A minibinder at a strand edge of the GTPase Era

The starting design is an 82-residue minibinder that lays a short strand alongside a strand of its target, the GTPase Era from a Flavobacteriales bacterium, with helices resting on the surface nearby. All structures and outcomes described here come from model predictions, and none from experiment.

Target sequence: MEHKAGYVNIFGKPNAGKSTLLNALIGEKLSTTNQKAQTTRHRILGIYNDALHQIIFSDSPGIIEPKYKLQERMMHQVTEQLEDADVYLLVIDATNKQSVNPEDSSQYQAIIGKICQSDIPLVIALNKIDSLSQEKVYETGEKLRSLYPKAHILGISALHHFQIDELRQLIQSLLPIHPPYYDKDDVSDRDLRFFCAEIIREKIMGNYDEEVPYSSHVVINSFKEEEKLIRIHAEIYVERESQKAIIIGKMGKALKKTATESRIALEEFLKAKVFLELFVKVKKDWRSNENLLNNMGYC

Starting design: QVPFDPDDFRIAVGPYTEEEFKEDLEEMKKSLMAFALKLLGAKPKKVTMEYVKKNYPELYKELQETFKEWEEEYKEYLKENQ

Folding the sequences together gives this model.
């Protein structure tokens, strides 16, 4: 039996379910190192290991139209990451008709065009099929097959863990024969902090409307393992006091709900009791701050 | 730990010991009072329930109800995790 390893570049429009899917694919077998990624400017989201496989999931900043220097830098980085992948993983929201229409964005078209011209396998995860009839799923799949005839298409629900093992096995089958890039026994504190922050951000995305989820950023300031408890200090950065007030909600109720749901999800992920401490902070222009952009892997 | 900035809003959830709950409850109370007073444009020398009671009686009632809800939630947590 020969070992397979490779880089899987995951991308898709905002709210397609990338973070939820990534968490589901990595699961209990989380193990990461950043030694190789630092030399290629990859942002590694996580590493899945089993006895014969290593899947290195790398980030793309999403498909957006460039309007400012930040957006141009994000597009440039996405293009470079696409050139380094062994498998492309496109996450599509099956419930959003615009997500399957290639005419929605020139940036989206440019990325898809490069993928279609490449010999690198494309996997399309058609997410959120739990909200659709079998007929609608079939129709969407046939449209995608006509648009991307070389793609491997699989219907999933990341939220309900439906066909996630099948998706992982499909990805594994497409990886090249290669020894592990990273030590399989190492799990870095930095990677755990990243996933914990993403879990919290996902609850914010689900509990708040409009611009607030996209204008906020979650950072794990402290992650302390005790014998029977994990203590997490997380900070939610927003740009304005009005956004802070929305996050907190009347008498703190909105944030209390989000915090409680986050704690429960963190306990499921970490398989331990969690004490979660959330702070809401205003930090003007955090999107324009180059240090924050570097921490998110956009340059 | 990162030093607490009094202008930051803080909330904590999790498993509690009785002593942890009492300490966290007091910090959460201060956080909510400070935030609510800031939204109203108040600038007291000290953020206290006495100041709120005297100057903002409707807010005082809402805060008391919220603090009572937090205490009841903790009591239910203790029953479930005994």
């Amino acid at each position: 039996m020969e070992h397979k390893a490779g880089y899987v570049n995951i991308f898709g429009k905002p709210n397609a379910g990338k973070s939820t899917l990534l968490n589901a694919l990595i699961g209990e077998k989380l193990s990461t190192t950043n030694q190789k990624a630092q030399t290629t400017r990859h942002r590694i989201l996580g590493i899945y290991n089993d006895a014969l496989h290593q899947i290195i999931f790398s980030d793309s900043p999403g498909i957006i139209e460039p309007k400012y220097k930040l957006q141009e830098r994000m597009m440039h980085q996405v293009t470079e990451q696409l050139e380094d992948a062994d498998v492309y993983l496109l996450v599509i929201d099956a419930t959003n008709k615009q997500s399957v229409n290639p005419e929605d964005s020139s940036q989206y078209q440019a990325i898809i065009g490069k993928i279609c011209q490449s010999d690198i396998p494309l996997v399309i995860a058609l997410n959120k099929i739990d909200s659709l009839s079998q007929e609608k799923v079939y129709e969407t799949g046939e449209k995608l097959r006509s648009l991307y005839p070389k793609a491997h298409i699989l219907g999933i629900s990341a939220l309900h863990h439906f066909q996630i093992d099948e998706l992982r096995q499909l990805i594994q089958s497409l990886l090249p024969i290669h020894p592990p890039y990273y030590d399989k026994d190492d799990v870095s504190d930095r990677d755990l902090r990243f996933f914990c922050a993403e879990i919290i951000r996902e609850k914010i995305m689900g509990n708040y409307d409009e611009e607030v989820p996209y204008s906020s950023h979650v950072v794990i300031n402290s992650f302390k393992e005790e014998e029977k408890l994990i203590r997490i200090h997380a900070e939610i950065y927003v740009e304005r006091e009005s956004q802070k007030a929305i996050i907190i909600g009347k008498m703190g109720k909105a944030l209390k709900k989000t915090a409680t749901e986050s704690r429960i999800a963190l306990e499921e992920f970490l398989k331990a009791k969690v004490f979660l401490e959330l702070f809401v902070k205003v930090k003007k222009d955090w999107r324009s701050n180059e240090n924050l952009l570097n921490n998110m892997g956009y340059c | 730990q990162v030093p607490f900035d009094p202008d930051d809003f803080r909330i904590a959830v999790g498993p509690y010991t009785e002593e942890e709950f009492k300490e966290d409850l007091e910090e959460m109370k201060k956080s909510l009072m400070a935030f609510a007073l800031k939204l109203l444009g108040a600038k007291p020398k000290k953020v206290t329930m006495e100041y709120v009671k005297k100057n903002y009686p409707e807010l005082y009632k809402e805060l008391q109800e919220t603090f009572k809800e937090w205490e009841e939630e903790y009591k239910e947590y203790l029953k479930e995790n005994q």

The binder's Phe9, Ile11 and Val13 form backbone hydrogen bonds with the target's Val280, Leu278 and Leu276, respectively. Their side chains pack against a helical stretch of the target that includes Ile248, Leu255 and Ala259. Elsewhere, binder side chains gather around the target's Phe275 and Met251, and salt bridges ring the site.

The first variant changes lysine 38 to arginine, and the modelled interaction is essentially unchanged. This position, in the binder's first helix, forms a salt bridge with the target's Glu241 before and after the edit. Arginine also brings its positive charge close to the target's Lys244, which may offset any benefit from its broader charged group. Lysine stays.

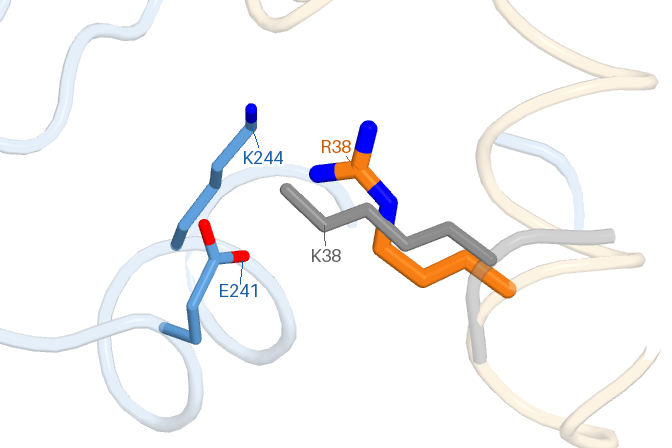
Lysine 38 to arginine beside the target's Glu241 and Lys244, with the old side chain gray, the new one orange and target residues blue, as in all the close-ups. Only one of the repeated predictions is pictured each time, with dashes for its possible hydrogen bonds; the discussion ignores those that don't recur across predictions.

Changing phenylalanine 9 to aspartate is predicted to diminish binding greatly. In the starting design, this strand residue packs its ring against the target's Ile248 and Leu255. With aspartate, the binder has no reliable modelled placement, so its new contacts cannot be described. A short, charged side chain probably leaves the hydrophobic patch uncovered and is costly to remove from water. The edit is dropped.

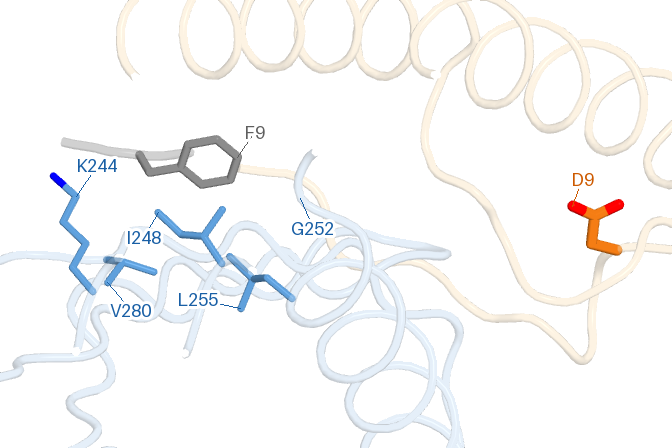
Phenylalanine 9 to aspartate, with the variant overlaid on the earlier pose, near the target's Lys244, Ile248, Gly252, Leu255 and Val280.

With aspartate 7 changed to glutamate, the calculation shows no real preference. Either residue, in the loop before the binder's strand, makes a hydrogen bond involving backbone with the target's Lys244, so side-chain length seems to matter little. The binder's Phe35 loses its contact with Lys244, and its Thr66 no longer reaches the target's Met251, without evident cost. Aspartate is retained.

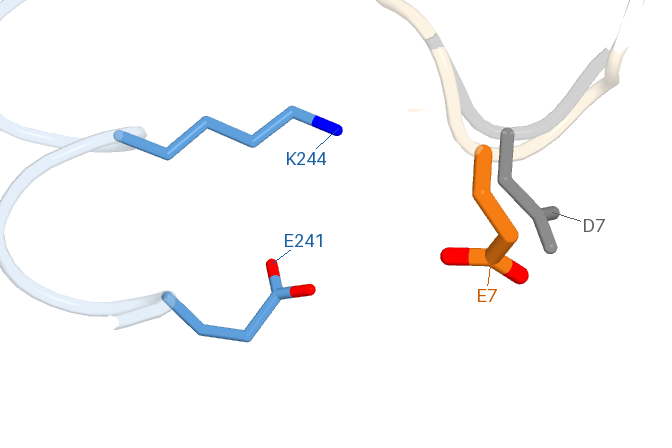
Aspartate 7 to glutamate, shown with the target's Glu241 and Lys244.

Next comes glutamate 69 to tyrosine, which leaves the modelled interface about as good as before. The glutamate, in the binder's third helix, only grazes the target's Lys253, and the tyrosine finds no consistent partner. An aromatic ring presumably offers little without a surface to lie on. The starting design remains the best design so far.

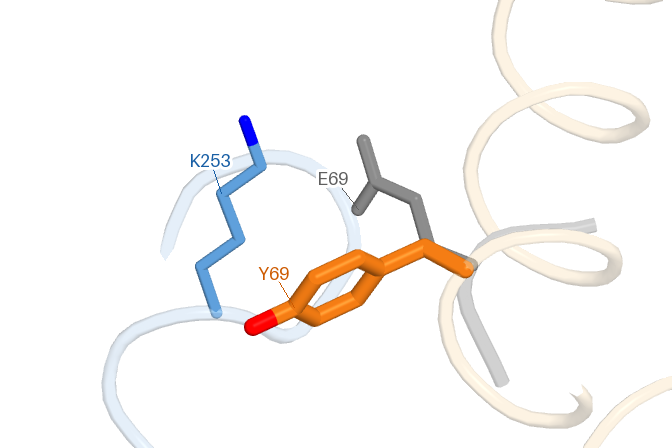
Glutamate 69 to tyrosine near the target's Lys253.

When tyrosine 16 is changed to methionine, the modelled interface improves. Both side chains reach from the loop after the binder's strand to pack against the target's Phe275. Meanwhile, the binder's Asp24 loses its contact with that ring, and its Phe35 loses touch with the target's Lys244. Flexible, nonpolar methionine may fit the ring more comfortably than rigid tyrosine, though the contacts alone do not explain the result. This variant becomes the best design so far.

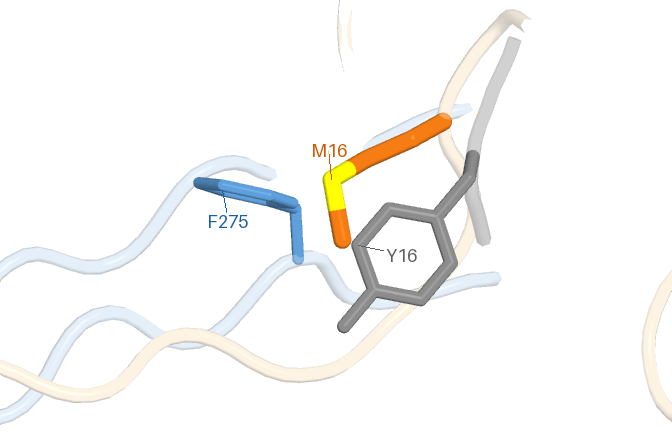
Tyrosine 16 to methionine beside the target's Phe275.

Glutamine 1 to histidine, tried on the Met16 design, brings neither a predicted gain nor a loss. The binder's first residue trades a glancing contact with the target's His233 for an equally faint one with Lys224. A chain end is often mobile, and this one appears to contribute little. The edit is not kept.

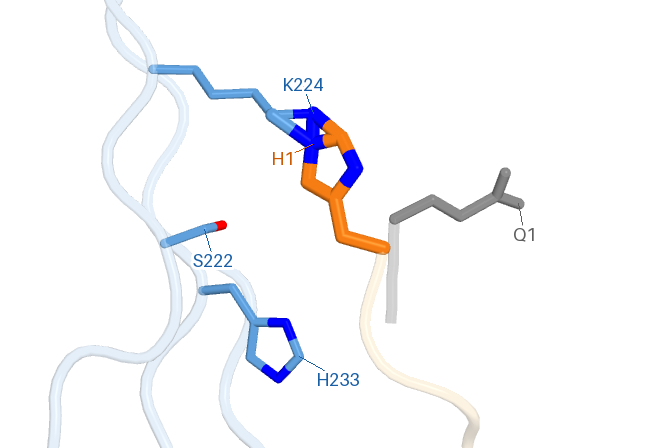
Glutamine 1 to histidine near the target's Ser222, Lys224 and His233.

Changing phenylalanine 35 to aspartate leaves predicted binding about level. From the binder's first helix, the phenylalanine packs against the target's Ala245 and Ile248, whereas the aspartate merely brushes Ile248. Losing this hydrophobic packing might be expected to hurt, and the contacts do not show why it is tolerated. The ring may be peripheral to the main anchor. Phenylalanine remains in place.

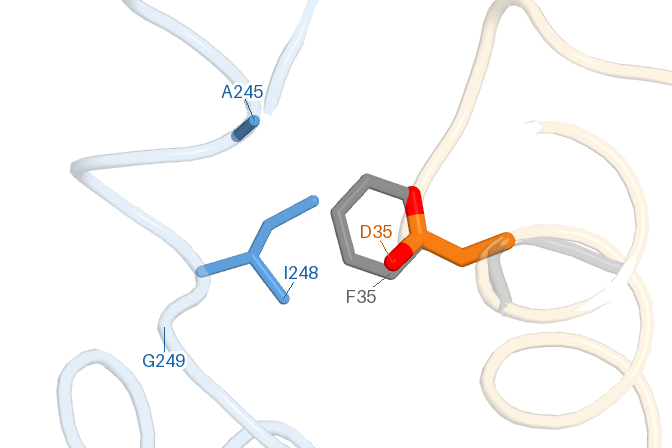
Phenylalanine 35 to aspartate, shown with the target's Ala245, Ile248 and Gly249.

The edit of phenylalanine 9 to tyrosine is favored by the calculation. Tyrosine preserves the packing against the target's Ile248 and Leu255 and the backbone hydrogen bond to Val280. It thus keeps the ring that aspartate lacks, and its hydroxyl may suit the partly exposed edge of the patch, although no new hydrogen bond appears to support this. Tyr9 joins Met16 in the best design so far.

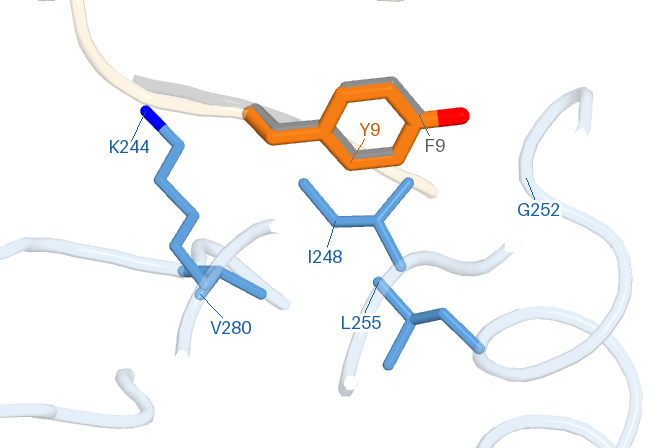
Phenylalanine 9 to tyrosine among the target's Lys244, Ile248, Gly252, Leu255 and Val280.

With aspartate 24 changed to histidine, the modelled interaction gets stronger. In the best design so far, this aspartate in the binder's first helix has no steady contact with the target, while histidine packs against the target's Phe275. A ring is plausibly a better neighbor for phenylalanine than a carboxylate, and removing a negative charge near the target's Glu277 may also help. The binder's Arg10 stops packing against Glu277 but keeps its salt bridge there. His24 is carried forward with Tyr9 and Met16.

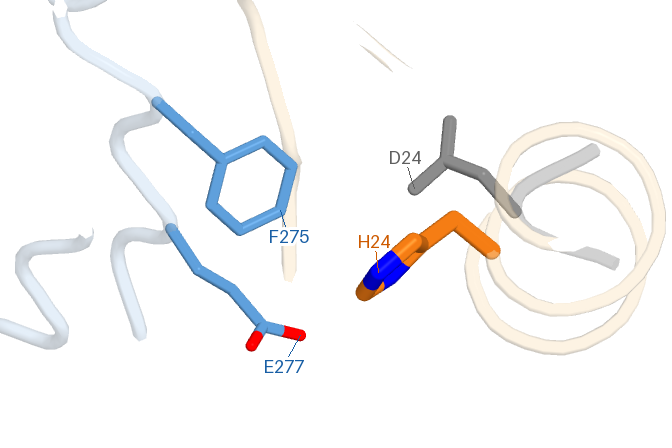
Aspartate 24 to histidine beside the target's Phe275 and Glu277.

Leucine 32 to histidine gives a predicted loss. Both residues, in the binder's first helix, pack against Met251 in a target loop, and the variant even gains a hydrogen bond from the binder's Asn81 to the target's Lys273. The likely explanation is that a flat, polar ring suits this methionine less well than leucine's branched hydrocarbon does, at a cost the added bond does not repay. Leucine stays.

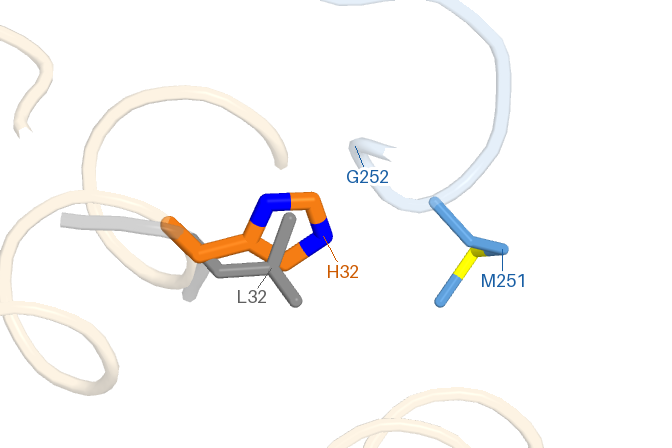
Leucine 32 to histidine, shown with the target's Met251 and Gly252.

On changing tyrosine 9 to tryptophan, the modelled interface deteriorates sharply. Tryptophan still packs against the target's Ile248 and Leu255, keeps the backbone bond to Val280, and now touches Gly252 as well. No lost contact accounts for the drop, but the double ring may crowd the space beside that glycine. Taken together, the variants here suggest a site sized for a single aromatic ring. Tyrosine is retained.

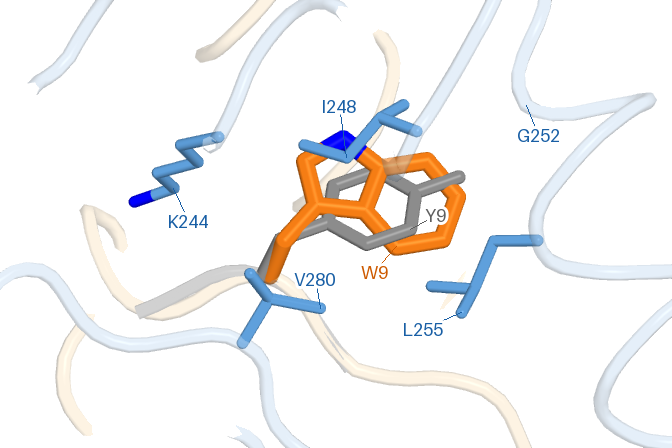
Tyrosine 9 to tryptophan among the target's Lys244, Ile248, Gly252, Leu255 and Val280.

Glutamate 72 to lysine makes no appreciable difference to predicted binding. Neither side chain at this position in the binder's third helix holds a contact with the target, which probably explains why even a charge reversal goes unnoticed. The edit is set aside.

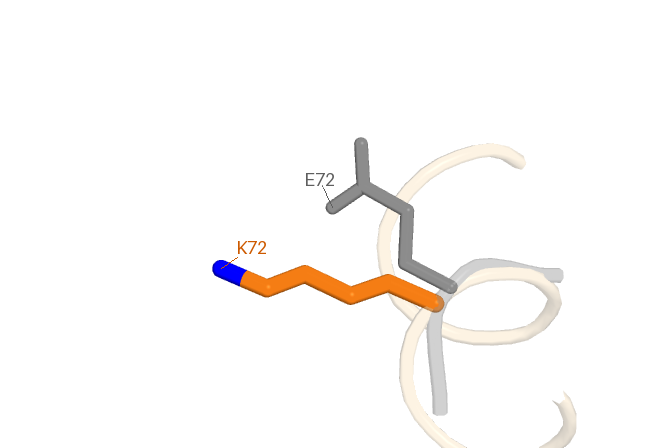
Glutamate 72 to lysine, with no target residue close enough to be drawn.

When isoleucine 11 is changed to leucine, the modelled interaction holds steady. In the middle of the binder's strand, both residues pack against the target's Leu255 and Lys256 and make the backbone hydrogen bond to Leu278. They share the same size and nonpolar character, and the position of the branch seems unimportant. Isoleucine is kept.

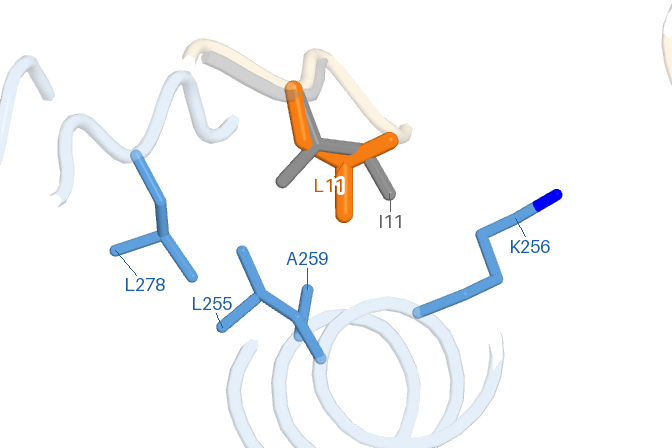
Isoleucine 11 to leucine among the target's Leu255, Lys256, Ala259 and Leu278.

The calculation is indifferent to changing valine 2 to leucine. Although this residue near the binder's tip touches the target's His233 in the starting design, it has no lasting contact in the best design so far, and leucine establishes none. The extra nonpolar bulk apparently has nothing to cover, and valine stays.

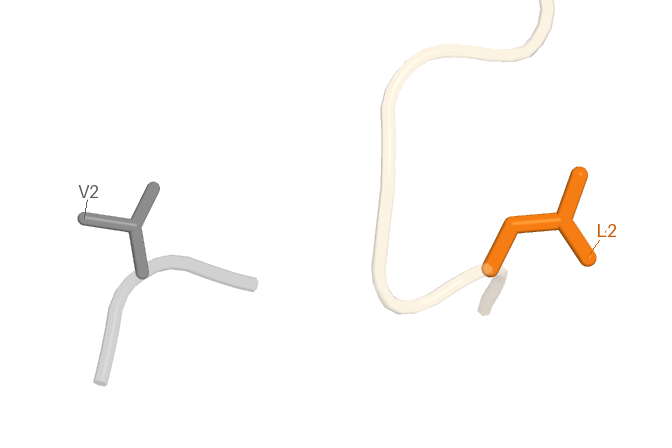
Valine 2 to leucine, with the old binder overlaid on the new pose and no target residue near enough to be drawn.

Isoleucine 11 to glycine is strongly disfavored by the calculation. Isoleucine packs against the target's Leu255 and Lys256, whereas the glycine variant cannot be placed on the target with confidence. Removing the side chain probably leaves a cavity and loosens the strand that pairs with the target's Leu278. Since leucine is tolerated, the position seems to need nonpolar bulk more than one exact shape. The edit is discarded.

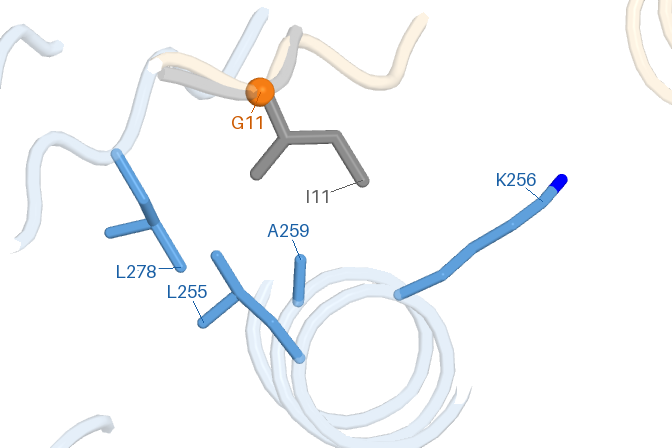
Isoleucine 11 to glycine, shown with the target's Leu255, Lys256, Ala259 and Leu278.

The best design overall carries three edits: tyrosine 16 to methionine, phenylalanine 9 to tyrosine and aspartate 24 to histidine. It shows a large predicted gain over the starting design, and its interface is modelled with confidence.

Final design: QVPFDPDDYRIAVGPMTEEEFKEHLEEMKKSLMAFALKLLGAKPKKVTMEYVKKNYPELYKELQETFKEWEEEYKEYLKENQ

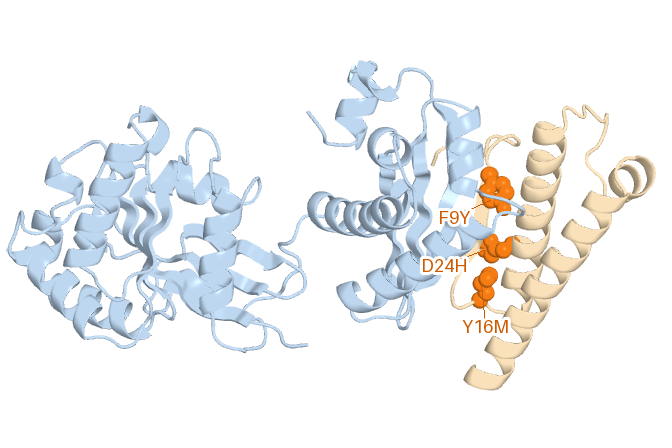
The whole final complex, with the target pale blue, the binder pale orange and the side chains that differ from the start as orange spheres.

For this target, the predictions favor a binder strand paired with the target's Leu276, Leu278 and Val280 and anchored by well-fitted side chains. Binder position 9 does best with a single aromatic ring against the target's Ile248 and Leu255, tyrosine ahead of phenylalanine, and position 11 needs a bulky aliphatic residue such as isoleucine or leucine. Around the target's Phe275, methionine is preferred at binder position 16 and histidine at 24, while leucine at 32 suits the target's Met251. The binder's Val13 packing and its salt bridges to the target's Arg231, Glu241, Lys256, Glu277 and Lys281 persist, but no variant tests their removal.

The predictions argue against aspartate or tryptophan at binder position 9, glycine at 11 and histidine at 32. They are largely indifferent to the edits tried at positions 1, 2, 7, 35, 38, 69 and 72, which points to the size and polarity of side chains on and beside the paired strand as the main concern.